Interface mutations in an antibody Fv designed against a DUF4325 protein

The target is a DUF4325 domain-containing protein from Pseudomonadota: MYQIKIAKDFSRTPGGRHKRLGPASGEEFRDVLVQTLKMHPNENIEIIFDGAEGYGSSFLEEAFGGLVRLNLFPDNIIRDRLILTANSPDFETYVSETKQYIRDAISRKSIRR

The starting Fv, numbered sequentially along each chain, is: VH: QVQLVQSGAEVKKPGSSVKVSCKASGGIVSNYIISWVRQAPGQGLEWMGWIFSKYDVDNYAQKFQGRVIITADESSNTAYMELNSLKSEDTAVYYCAKLREDDDSSSSNPFVKGLDIWGQGTMVTVSS VL: DIVLTQTPLSLPVSLGDQASISCRSSQSSQPDNPAERIHWYLQKPGQSPKLLIYKASNRASGVPDRFSGSGSGTDFTLKISRVEAEDLGVYFCSQSLVLFRRTFGAGTKLELK

All structures and outcomes described here come from computational prediction and assessment of the interface, not from measurement.

In the first round, what heavy-chain F52I produces is much weaker predicted binding. Phe52, in CDR-H2, rests against target Met39, whereas the variant cannot be placed reliably on the target. A branched aliphatic side chain may be a poor substitute for a flat ring against this methionine. The starting design remains the incumbent.

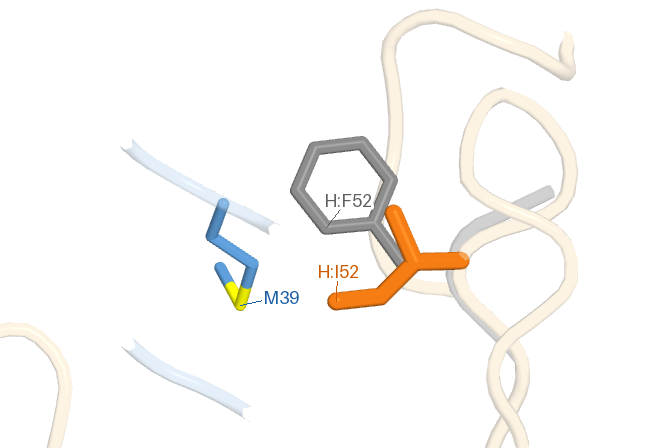
Heavy-chain F52I is overlaid on the earlier pose beside target Met39, with the old side chain gray, the new one orange and the target blue. The close-ups each come from a single predicted structure, whose polar contacts are dashed; the discussion ignores those that don't recur across predictions.

Upon heavy-chain P110Y with light-chain L99S, the complex is predicted to form far less readily. Pro110 lies against target Tyr2, and Leu99 against target Asp31, Val32 and Gln35. No dependable pose emerges, and either the bulk of tyrosine or the loss of leucine's packing could be responsible.

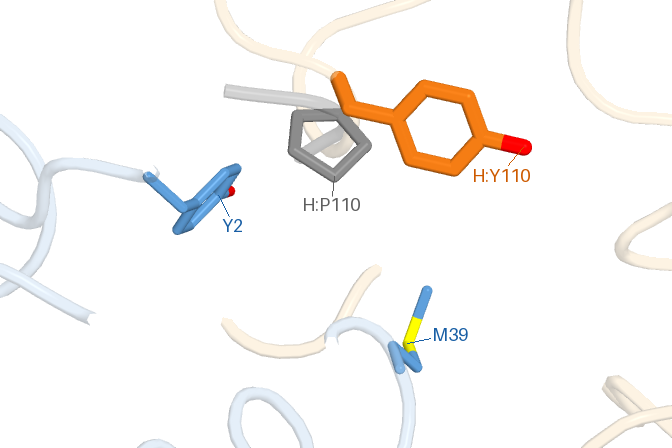
Heavy-chain P110Y is overlaid on the earlier pose near target Tyr2 and Met39.

The light-chain F100L variant is expected to bind the target better, and becomes the incumbent. Phe100, in CDR-L3, packs against target Met39, while leucine only grazes Met39 and Gln35. Heavy-chain Ser107 also loses its contact with target Tyr2. These sparser contacts do not explain the gain.

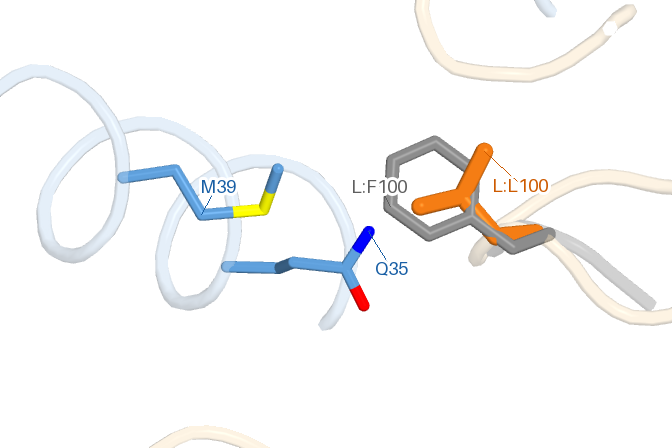
Light-chain F100L is shown with target Gln35 and Met39.

What heavy-chain N59H with light-chain P31T produces is much weaker modelled binding. Asn59 only brushes target Gln35, but Pro31, in CDR-L1, sits against target Lys8, Asp9 and Phe10. The variant has no trustworthy placement. Removing proline may loosen the loop, although the histidine could equally be at fault.

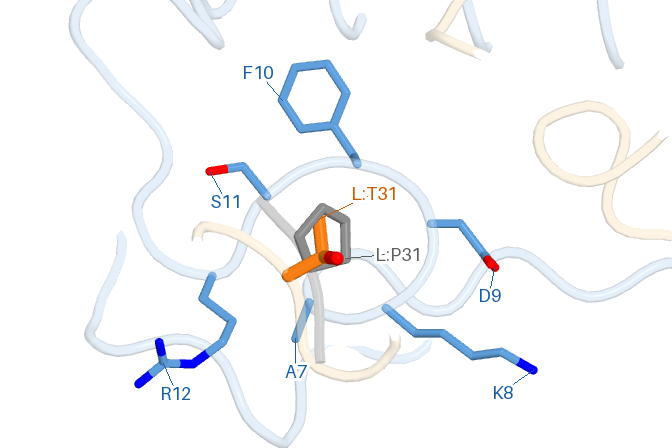
Light-chain P31T is shown with target residues Ala7 to Arg12.

Upon heavy-chain F52H with light-chain D32E, the complex is predicted to form about as readily, and the incumbent stays. His52 keeps only a light touch on target Met39. Glu32 exchanges the aspartate's salt bridge to target Arg12 for a backbone hydrogen bond with Ala7 and packing against Lys8. Losses and gains may cancel, and the contrast with isoleucine suggests that heavy-chain position 52 prefers a ring.

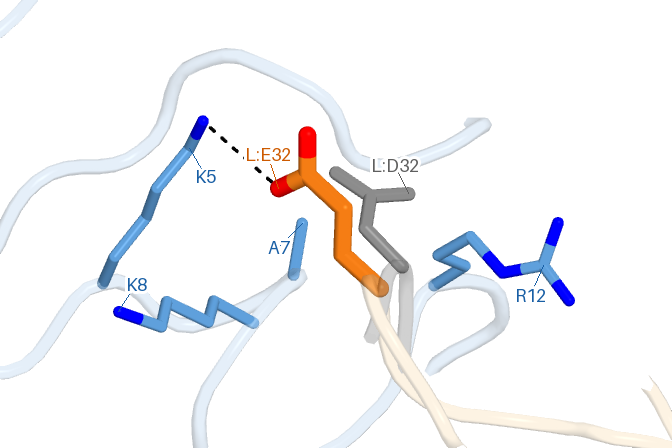
Light-chain D32E is shown with target Lys5, Ala7, Lys8 and Arg12.

The heavy-chain V57W variant is expected to bind far worse. Val57, in CDR-H2, fits against the target's helical Lys38 and Met39, and with tryptophan the binding mode becomes uncertain. The indole is plausibly too large for the space that valine fills.

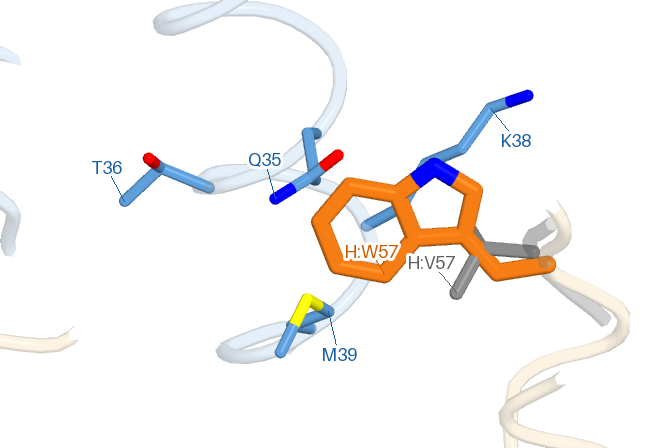
Heavy-chain V57W is overlaid on the earlier pose beside target Gln35, Thr36, Lys38 and Met39.

What light-chain E36D produces is essentially unaltered predicted binding, and it is not retained. Glu36 forms a salt bridge with target Lys8, whereas the shorter aspartate holds no stable contact. Light-chain Asp32 now packs against that lysine, so the bridge may be either dispensable or compensated.

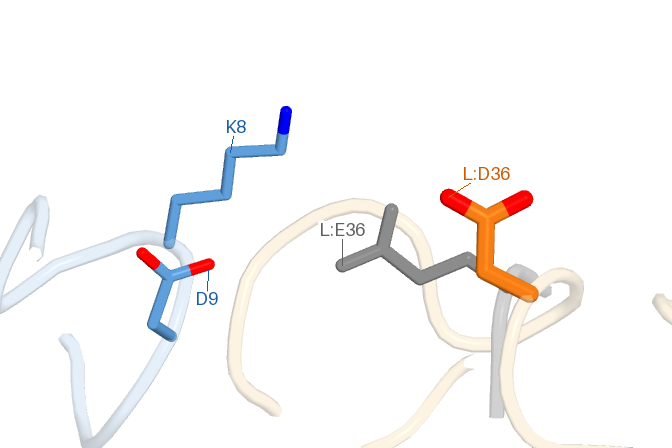
Light-chain E36D is shown with target Lys8 and Asp9.

Upon heavy-chain Y55D, the modelled complex forms far less readily. Tyr55, in CDR-H2, covers target Lys38, Met39 and Pro41, and the variant finds no convincing pose. Despite the lysine's charge, this patch appears to favor nonpolar packing, which a small, strongly hydrated carboxylate cannot supply.

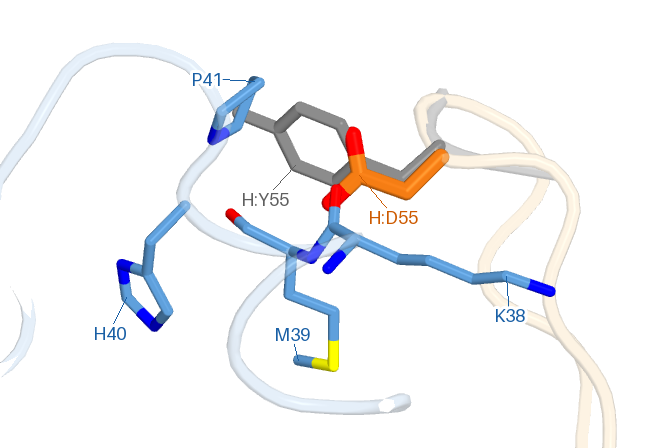
Heavy-chain Y55D is overlaid on the earlier pose beside target Lys38 to Pro41.

The heavy-chain Y55W/P110I variant is expected to bind about equally, leaving the incumbent in place. Trp55 keeps target Met39 and Pro41 but gives up Lys38. Ile110, in CDR-H3, skims target Tyr2, as proline does, and also Val32 and Thr36. Heavy-chain Ile33 and Trp50 gain packing against target Met39. Together, the two hydrophobic replacements seem tolerated without net benefit.

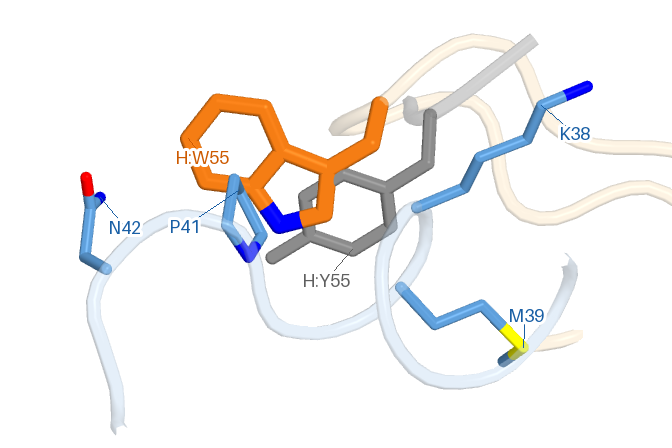
Heavy-chain Y55W is shown with target Lys38, Met39, Pro41 and Asn42.

What heavy-chain Y55E with light-chain Q30D produces is much weaker computed binding. In the incumbent, Tyr55 lies on target Lys38, Met39 and Pro41, while Gln30 just reaches target Arg12. The variant cannot be positioned with confidence. The resemblance to Y55D points to the acid at position 55, though Q30D may contribute.

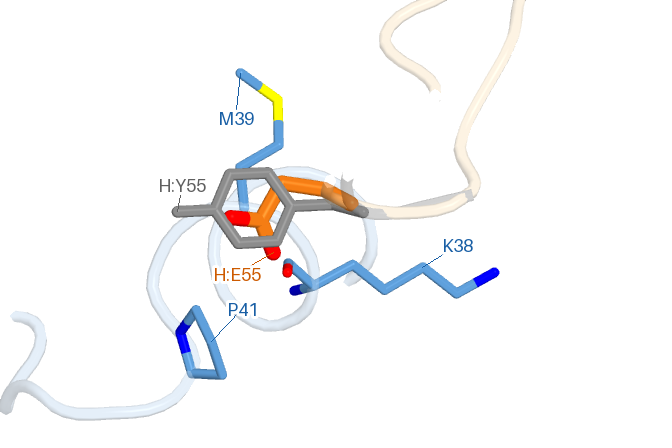
Heavy-chain Y55E is overlaid on the earlier pose beside target Lys38, Met39 and Pro41.

Upon light-chain L100H, the complex is predicted to form less readily. Leu100 lightly contacts target Gln35 and Met39, whereas histidine hydrogen-bonds to the backbone of target Leu70 and leans on Asn71. These contacts belong to a different pose, so they do not reinforce the original interface, which may prefer a nonpolar residue here.

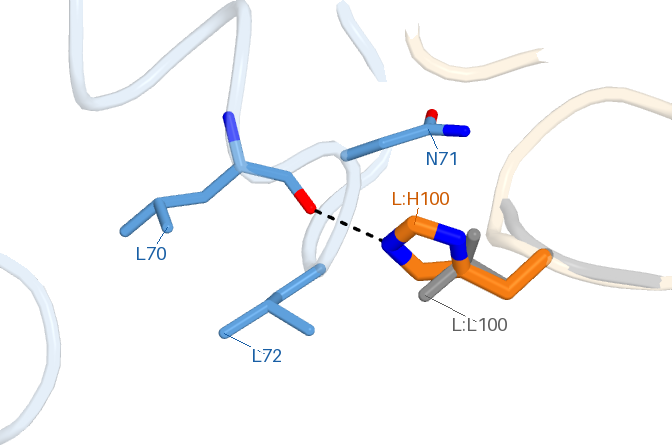
Light-chain L100H is shown with target Leu70, Asn71 and Leu72, the old binder overlaid on the new pose.

The variant combining heavy-chain P110L with light-chain D32E is expected to bind better, and both mutations pass into the incumbent. Leu110 extends proline's faint contact with target Tyr2 to Val32 and Thr36. Where Asp32 pairs with target Arg12, the longer Glu32 forms a salt bridge to Lys5, makes a backbone hydrogen bond with Ala7, and packs against Ala7, Lys8 and Arg12. Light-chain Asn33 also meets target Lys8. Glutamate's reach is an attractive explanation, but D32E brings no net gain alongside F52H, and neither mutation is tested alone.

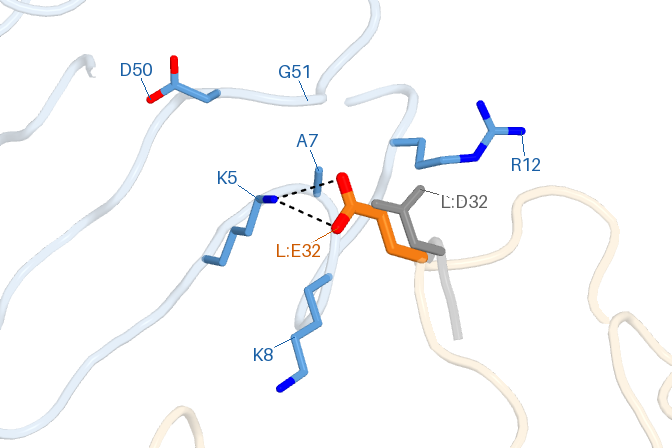
Light-chain D32E is shown with target Lys5, Ala7, Lys8, Arg12, Asp50 and Gly51.

What light-chain Q30L produces is much the same predicted binding, so the incumbent stands. The backbone hydrogen bond from Gln30 to target Arg12 gives way to a glancing contact. Light-chain Arg37 gains a hydrogen bond to the backbone of target Asp9, while light-chain Asn33 leaves target Lys8, and these shifts may offset one another.

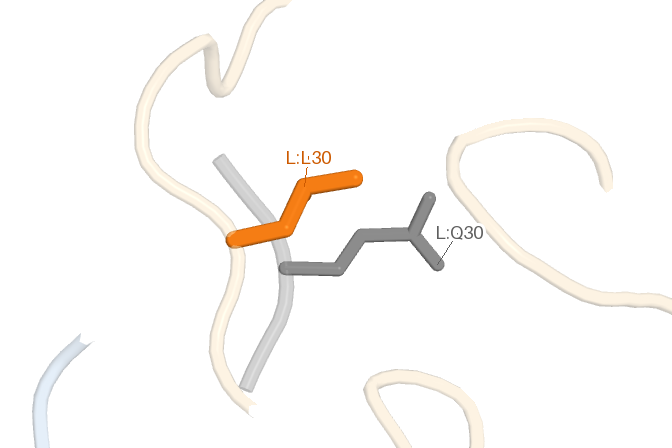
Light-chain Q30L is shown with no target residue near enough to draw.

Upon heavy-chain Y55L with light-chain Q30L, the complex is predicted to form more readily, and both mutations are kept. Leu55 preserves tyrosine's packing against target Met39 and Pro41, but not Lys38. Leu30, like Gln30, hydrogen-bonds to target Arg12, now backbone to backbone. Heavy-chain Asn59 gains a hydrogen bond to target Gln35, and light-chain Ser29 bonds to the backbone of target Thr13 and packs against Pro23. Light-chain Pro31 and Asn33 lose their packing against target Lys8. Since Q30L alone is neutral, Y55L appears to make the difference, by itself or in concert with it, perhaps because a smaller hydrophobic residue lets both chains settle differently.

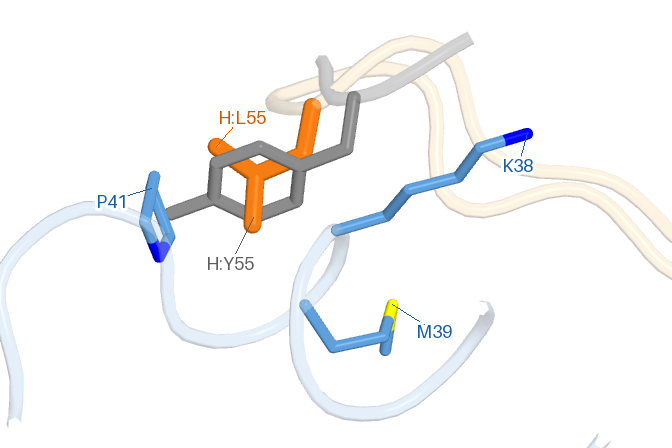
Heavy-chain Y55L is shown with target Lys38, Met39 and Pro41.

The best design thus carries heavy-chain Y55L/P110L and light-chain Q30L/D32E/F100L. Its interface is modelled with confidence, and it is predicted to bind far better than the starting Fv: VH: QVQLVQSGAEVKKPGSSVKVSCKASGGIVSNYIISWVRQAPGQGLEWMGWIFSKLDVDNYAQKFQGRVIITADESSNTAYMELNSLKSEDTAVYYCAKLREDDDSSSSNLFVKGLDIWGQGTMVTVSS VL: DIVLTQTPLSLPVSLGDQASISCRSSQSSLPENPAERIHWYLQKPGQSPKLLIYKASNRASGVPDRFSGSGSGTDFTLKISRVEAEDLGVYFCSQSLVLLRRTFGAGTKLELK

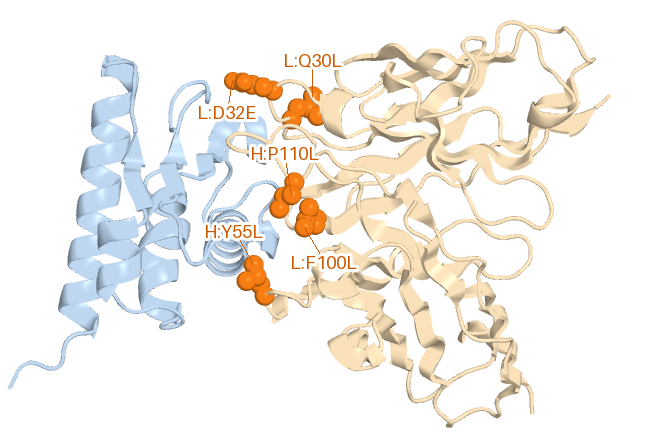
The final complex is shown with the target pale blue, the binder pale orange and the mutated side chains as orange spheres.

The predictions favor a binder that engages two regions of this target. The first, from the helical Glu28 to the loop residue Pro41, is held mainly by packing from heavy-chain Trp50, Phe52, Leu55 and Val57 and light-chain Val98 and Leu99. The preferred heavy-chain side chains are a ring at 52, a hydrophobic residue at 55, with leucine in the best design, and a compact one at 57. Leucine also suits the marginal contacts at heavy-chain 110 and light-chain 100. The second region, target Lys5 to Thr13, calls for more polar contacts from CDR-L1: glutamate at light-chain 32, and hydrogen bonds from light-chain Ser29, Arg37 and the backbone of residue 30.

The predictions disfavor an acid at heavy-chain 55, isoleucine at 52, tryptophan at 57 and histidine at light-chain 100. Heavy-chain P110Y with light-chain L99S, and heavy-chain N59H with light-chain P31T, are also best avoided, although the evidence applies only to the pairs.